# Side-chain changes in a minibinder against a DUF4250 protein

The target was a bacterial DUF4250 domain-containing protein.

Target sequence: MNREDVINMDANLLVSIMNMKLRDNYDSLQSLCYDLDLKEEDIVHRCKSIGYEYNKLHNQFKAF

Starting binder sequence: SLEEEFEIVKEELKNYGEEGKDIIKSLEEARNAKTLKEQKSKTNALWKKVKDSDLPPELKDKVLKFIAKFMVHIFDKLEEEEANQ

Modelled complex:
Amino acid sequence: MNREDVINMDANLLVSIMNMKLRDNYDSLQSLCYDLDLKEEDIVHRCKSIGYEYNKLHNQFKAF
Amino acid sequence: SLEEEFEIVKEELKNYGEEGKDIIKSLEEARNAKTLKEQKSKTNALWKKVKDSDLPPELKDKVLKFIAKFMVHIFDKLEEEEANQ
């Protein structure tokens, strides 16, 4: 998964993929972005556009 | 396993007439694509088809969750190929 994928995929699909990776492989959004060379800002913006925010306590994007 | 989930989703879709069969066909086409890039492209298109479908909400949610898992699998394989180059 690369930066172009983050920009171009459906935002609901992006949320689902991020939440699976955060549940299974990464203890934070920061560590996920560092390992995969992704821009955290782009992910946060895309998820927010459909009403999801990153919740640090749960390590998940949650509907707000 | 992913293969078991694939078969479960197909069985449920069989009960939804022509739309269910069309989605099964699209699932098979994405799964059977010859390259990981083609699988990624077809799976993105499949997501949109199911999202915009007339499937009952519970079935739609199950199918969409499966497609998301399949996409993670595709990304994991693409990353493995890059690590071996």

Every structure and effect described here came from computational prediction of the interface, not from measurement.

## 1. N44I+M71Y

N44I+M71Y was predicted to be severely damaging relative to its parent, the starting design. Binder N44, on helix 3, had grazed target M9 and L13, while binder M71, on helix 4, rested against target I17. The candidate could not be placed reliably on the target. A branched isoleucine or a rigid tyrosine ring may have fitted poorly, but their effects could not be separated.

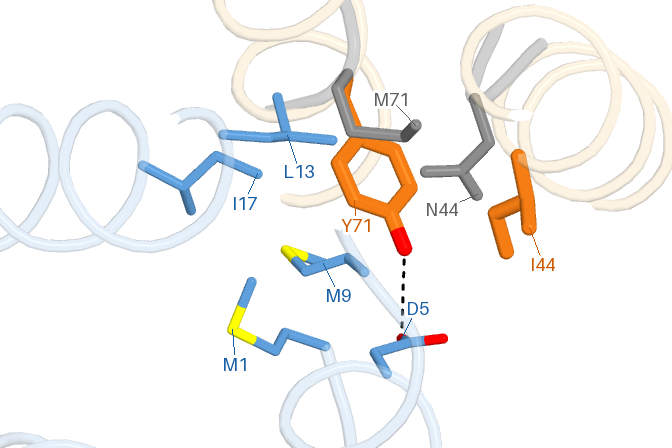
Binder changes M71Y+N44I, with old side chains in gray, new ones in orange, and target M1, D5, M9, L13 and I17 in blue. These views use one predicted model apiece and draw its polar contacts as dashes; the text goes by what most predictions agree on, which may be fewer bonds.

## 2. W47T+F75M

W47T+F75M was predicted to be tolerated, with no clear gain, and was not carried forward. Binder T47 still touched target D10 and L13 but lacked the tryptophan's hydrogen bond to D10 and its contact with N12. Binder M75 kept target M1 and M9 but no longer reached D5 or I17.

Binder K51 and D76 also lost their salt bridges to target D10 and K21. New contacts may have compensated: binder N44 hydrogen-bonded to the target D10 backbone, and binder K51 and M71 met target N12 and L13, respectively.

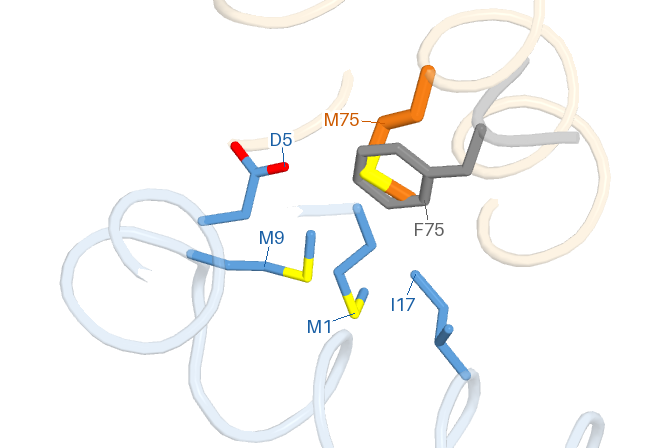
Binder change F75M beside target M1, D5, M9 and I17.

## 3. A68V+F70Y

With A68V+F70Y, the binder was predicted to bind far more weakly. Binder A68 had lain just within reach of target L13, S16, I17 and M20, whereas valine pressed against S16. Neither ring at binder position 70 made lasting contact with the target. Valine may have crowded the target helix, although an effect of tyrosine on the binder's own fold was also possible.

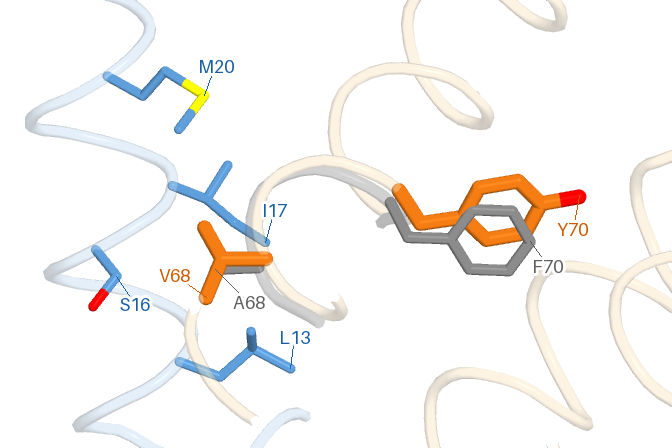
Binder changes A68V+F70Y, shown with target L13, S16, I17 and M20.

## 4. A68V+K69W

The candidate A68V+K69W was predicted to bind more weakly than the parent. Binder V68 again lay against target S16, and binder W69, like the lysine before it, only brushed target M20. The recurrence of A68V in weaker candidates suggested that this position suited a small side chain, though the change was never tested alone.

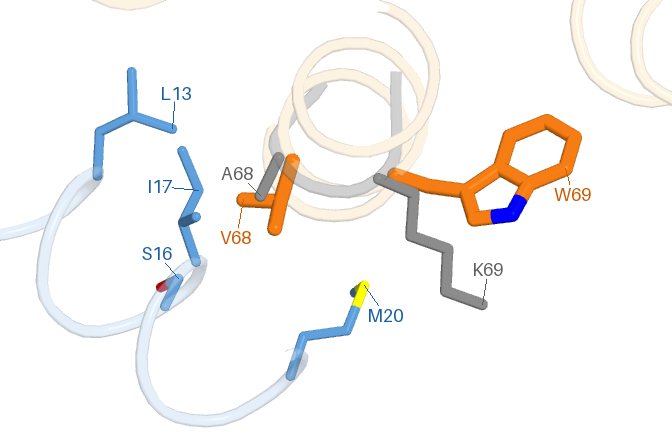
Binder changes A68V+K69W with target L13, S16, I17 and M20.

## 5. N44Y+F75V

Much weaker binding was predicted for N44Y+F75V. In the parent, binder N44 had lightly touched target M9 and L13, and binder F75 had covered target M1, D5, M9 and I17. No dependable complex emerged for the candidate. Valine was perhaps too short for that largely nonpolar patch, or tyrosine too bulky at binder position 44.

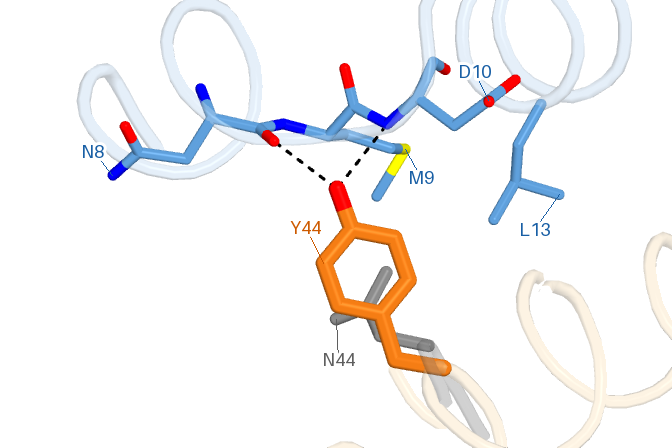
Binder change N44Y beside target N8, M9, D10 and L13.

## 6. M71Y+V72W

M71Y+V72W was predicted to be highly damaging. Binder M71 and V72 had both rested on target I17, with V72 also meeting target M20. With aromatic rings at both positions, the binder's placement became uncertain. Crowding around target I17 was a plausible cause, consistent with the earlier candidate containing M71Y, but neither candidate isolated that change.

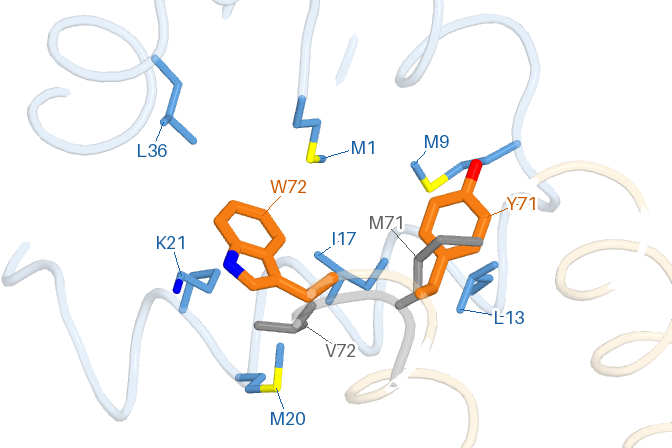
Binder changes V72W+M71Y among target residues including L13, I17, M20 and K21.

## 7. N44H+K48V

N44H+K48V was predicted to be advantageous, and this candidate became the parent. Where binder N44 had only skimmed target M9 and L13, histidine lay against M9 and hydrogen-bonded to the target D10 backbone. Its compact, polar ring appeared to suit a site offering both a nonpolar side chain and an exposed peptide group. Binder position 48 had no persistent target contact before or after, which made H44 the likelier contributor without excluding an indirect role for V48.

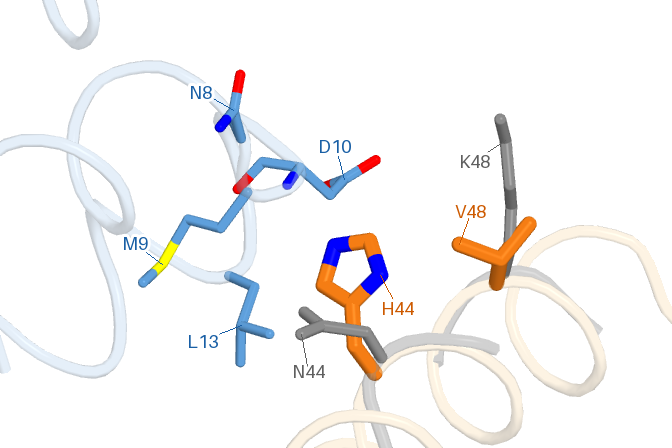
Binder changes N44H+K48V with target N8, M9, D10 and L13.

## 8. F75Y+E79H

Compared with the new parent, F75Y+E79H was predicted to bind much more weakly. Binder Y75 retained target D5 and M9 but lost M1 and I17. Binder H79 exchanged the glutamate's hydrogen bond to the target M1 backbone for one to target D5, and touched target N2.

The interface also shifted elsewhere. Binder D76 took over the bond to target M1 and binder M71 reached target L13, but binder K40 lost its salt bridge to target D5, and binder H44 lost its hold on target M9 and D10. Binder K65 approached the similarly charged target R23. These costs seemed to outweigh the new contacts.

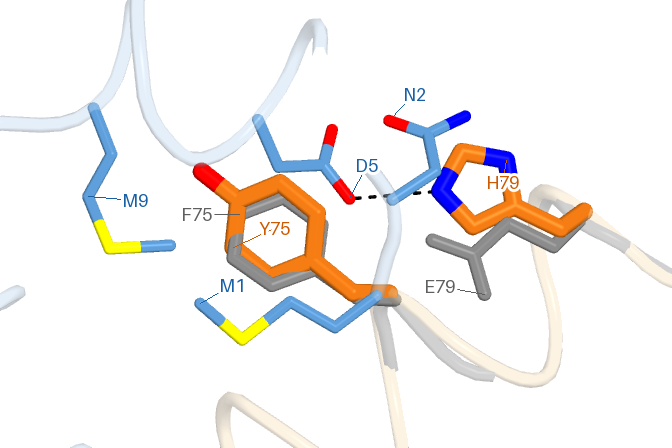
Binder changes F75Y+E79H with target M1, N2, D5 and M9, the old binder superimposed on the new pose.

## 9. A68F+F75H

The pair A68F+F75H was predicted to be strongly damaging. It gave no trustworthy bound arrangement, so only the parent's contacts offered clues. Phenylalanine may have overfilled the space between binder position 68 and target L13, S16, I17 and M20. Histidine, more polar than binder F75, may also have been a poor match for target M1, M9 and I17.

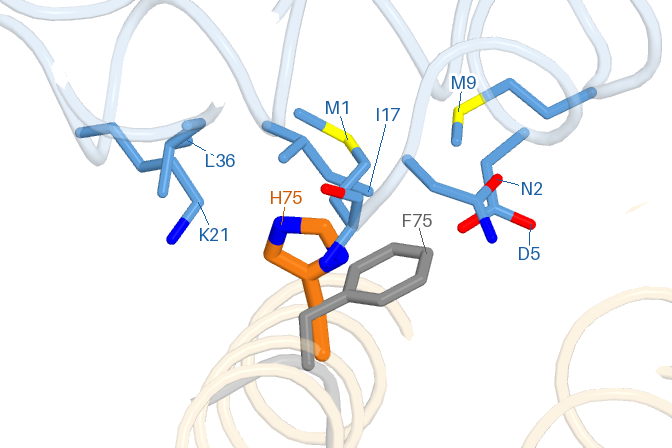
Binder change F75H, overlaid on the parent's pose, with target residues including M1, D5, M9 and I17.

## 10. W47K+K51M

A large loss of affinity was predicted for W47K+K51M. Binder W47 had hydrogen-bonded to target D10 and lain across D10, N12 and L13, while binder K51 formed a salt bridge with the same aspartate. The candidate's position on the target was unresolved. A lysine at binder position 47 apparently could not stand in for both the broad ring and the original charge pair.

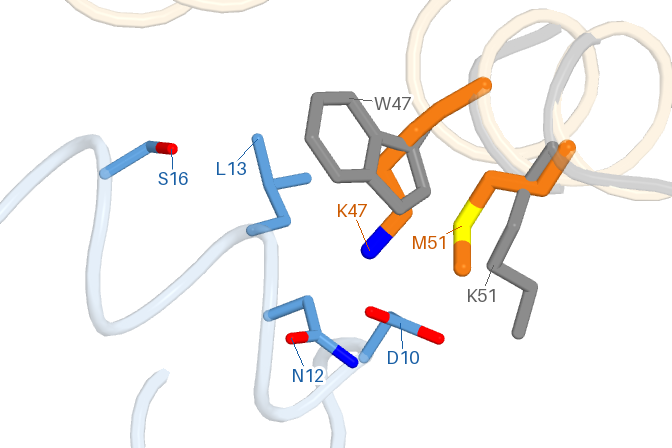
Binder changes W47K+K51M, overlaid on the parent's pose, with target D10, N12, L13 and S16.

## 11. E3D+E79D

The candidate E3D+E79D was predicted to bind more tightly, and both changes were carried forward. Binder D79 made the same hydrogen bond to the target M1 backbone as glutamate had, and binder position 3, on helix 1, remained outside the interface. The contacts therefore did not explain the gain. The shorter aspartate might have given up less flexibility on forming its bond.

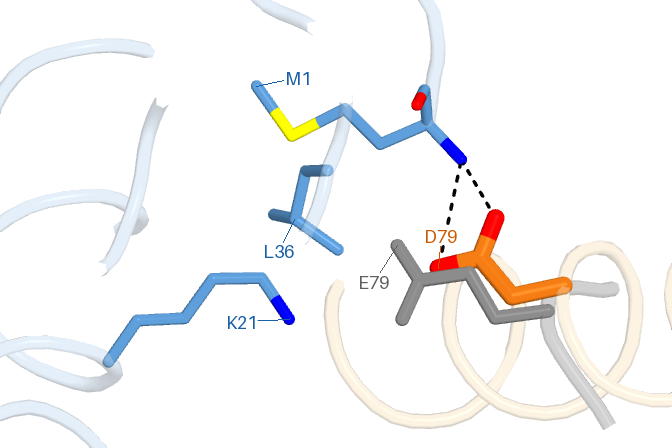
Binder change E79D with target M1, K21 and L36.

## 12. W47D+K51H

W47D+K51H was predicted to be very damaging. Binder D47 still touched target L13, but it placed a negative charge beside target D10, where tryptophan had offered a hydrogen bond. Binder H51 contacted and hydrogen-bonded to target N12 in place of the lysine's salt bridge to D10. Repulsion was a likely cause and may have disturbed the wider interface, since binder H44, F75 and D76 lost their respective interactions with target M9, I17 and K21.

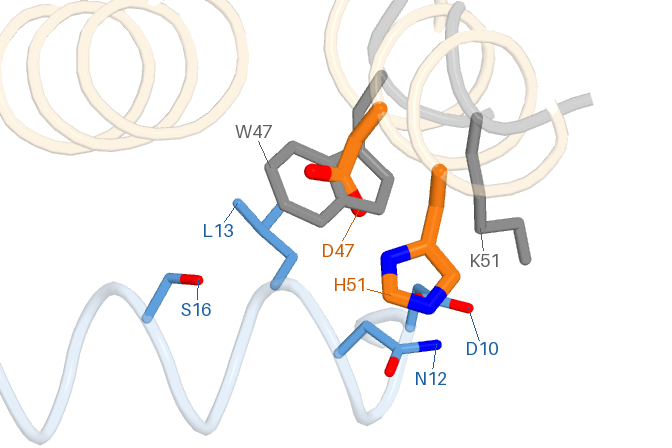
Binder changes W47D+K51H beside target D10, N12, L13 and S16.

## 13. F75W+D79G

Binding was predicted to be far weaker with F75W+D79G. Binder W75 touched target M1, D5, M9 and I17, just as phenylalanine had, whereas binder G79 lost the hydrogen bond to the target M1 backbone. That loss, together with glycine's tendency to destabilize helices, could have accounted for the result. Strain from the larger ring could not be ruled out.

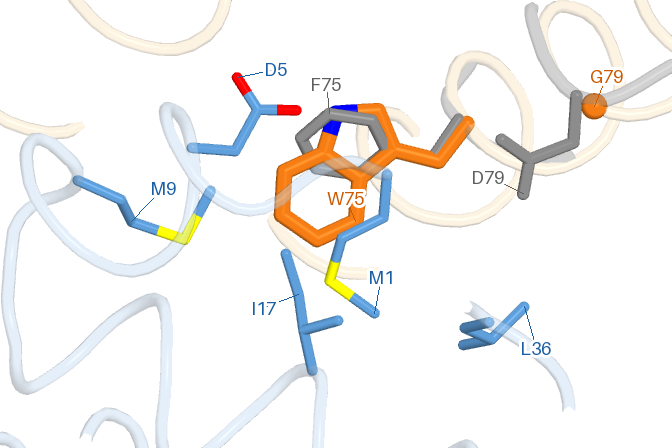
Binder changes F75W+D79G with target M1, D5, M9, I17 and L36.

## 14. Y16K+V72I

Y16K+V72I was predicted to be advantageous and replaced the parent. Binder I72 preserved the valine's contacts with target I17 and M20, and binder K65, A68 and K69 now closed around M20 as well. The salt bridge from binder D76 to target K21 was lost. A slightly larger aliphatic side chain may have seated helix 4 better on this nonpolar surface. Binder position 16 did not engage the target in either form, although an indirect contribution remained possible.

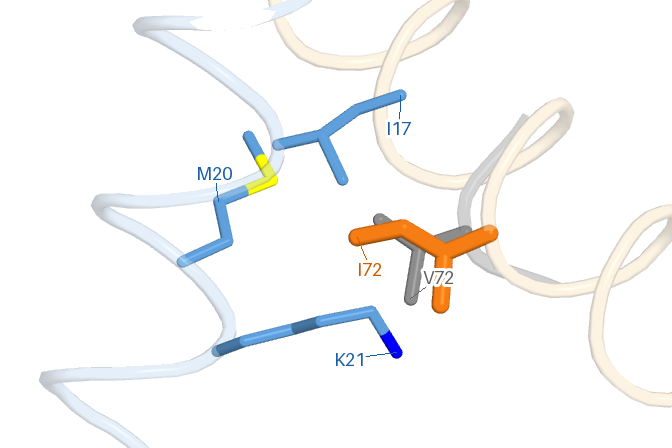
Binder change V72I beside target I17, M20 and K21.

## 15. K69A+F75R

K69A+F75R was predicted to bind much more weakly than the parent. Binder K69 had lain against target M20, and binder F75 against target M1, D5, M9 and I17. The new complex could not be modelled with confidence. Alanine probably gave up packing, while arginine would have brought a charge onto a mostly hydrophobic patch, a cost that nearby target D5 may not have offset.

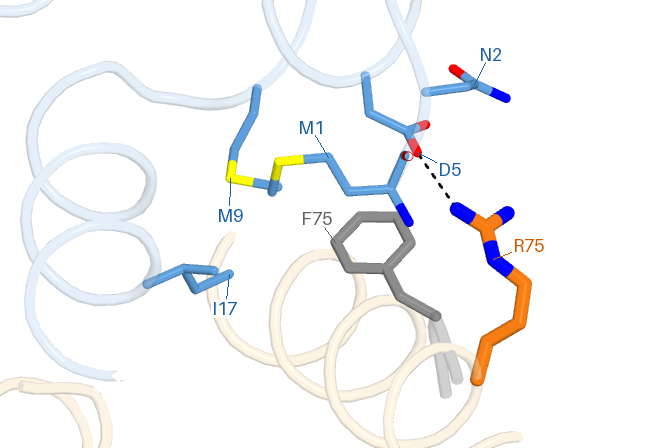
Binder change F75R with target M1, N2, D5, M9 and I17.

## 16. H44Q+W47F

Predicted binding was essentially unchanged by H44Q+W47F, so the parent was retained. Binder Q44 only grazed target M9 and L13, lacking the histidine's close packing and backbone hydrogen bond. Binder F47 still covered target D10, N12 and L13 but could not hydrogen-bond to D10. The preserved aromatic surface, with a new contact between binder V48 and target D10, may have balanced these losses.

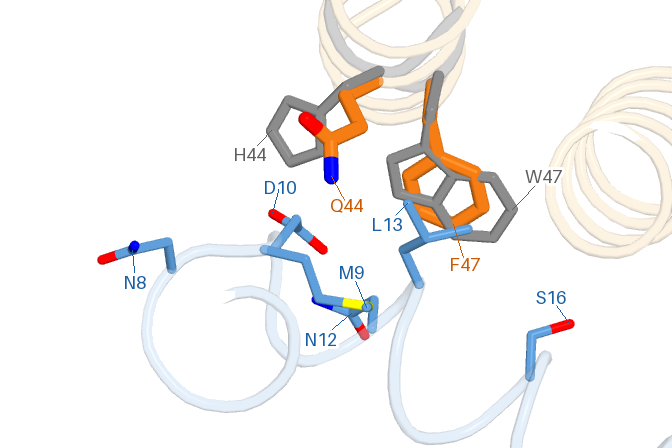
Binder changes W47F+H44Q with target residues including M9, D10, N12 and L13.

## 17. W47F+M71L

W47F+M71L was predicted to be damaging and was not kept. Binder F47 touched target N12 and L13 but lost both packing and hydrogen bonding with D10. Binder L71 kept target I17 and added L13, while binder H44 and V48 gained contacts with target L13 and D10, respectively. Because W47F had been tolerated alongside H44Q, the branched leucine was a possible cause, although the effect of F47 may have depended on its neighbours.

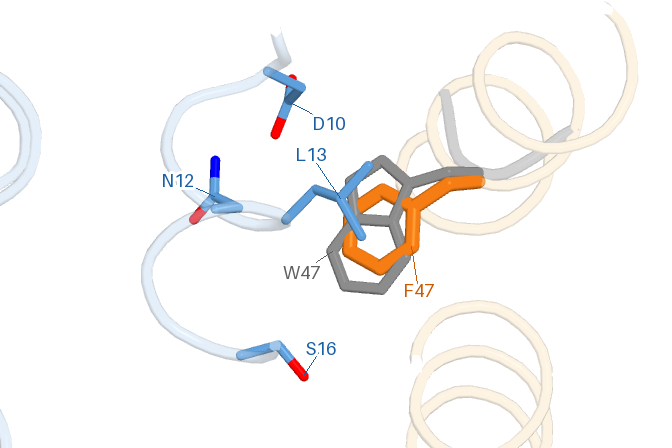
Binder change W47F beside target D10, N12, L13 and S16.

## What the predictions favored

The best design was candidate 14, which carried E3D+Y16K+N44H+K48V+V72I+E79D. It was predicted to bind far more tightly than the starting design, and its interface was modelled with confidence.

Final binder sequence: SLDEEFEIVKEELKNKGEEGKDIIKSLEEARNAKTLKEQKSKTHALWVKVKDSDLPPELKDKVLKFIAKFMIHIFDKLDEEEANQ

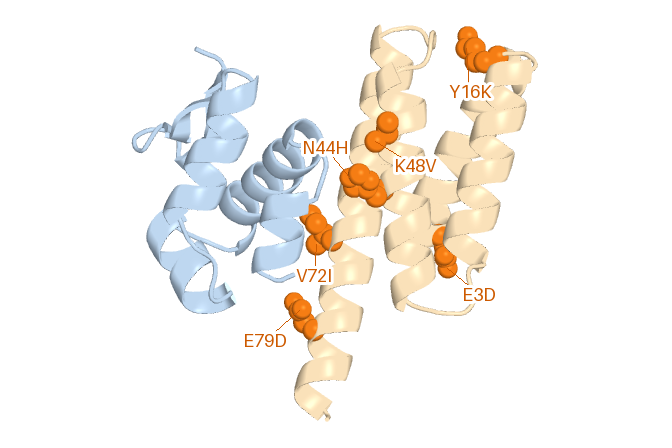
The final complex, with the target in pale blue, the binder in pale orange and side chains that differ from the start as orange spheres.

On binder helix 3, the predictions favored positive charges at K40 and K51, paired with target D5 and D10. They also favored a compact polar ring at binder position 44, against target M9 and the D10 backbone, and tryptophan at 47, across target D10, N12 and L13. These two positions allowed some latitude, since Q44, F47 and T47 were each tolerated in particular combinations.

On binder helix 4, the preferred surface was largely nonpolar and closely fitted. Binder F75 covered target M1, D5, M9 and I17, and methionine was its only replacement in a tolerated candidate. The binder's flexible M71 and aliphatic I72 met target I17, while I72, the small A68 and the long side chains of K65 and K69 surrounded target M20. A short hydrogen-bond acceptor, binder D79, held the target M1 backbone.

The predictions disfavored candidates with an acidic residue facing target D10, a replacement for binder K51, added bulk at binder position 68, aromatic rings at 71 or 72, a short, polar or charged residue at 75, or glycine at 79. Because every candidate carried paired changes, these preferences for individual positions remained inferences.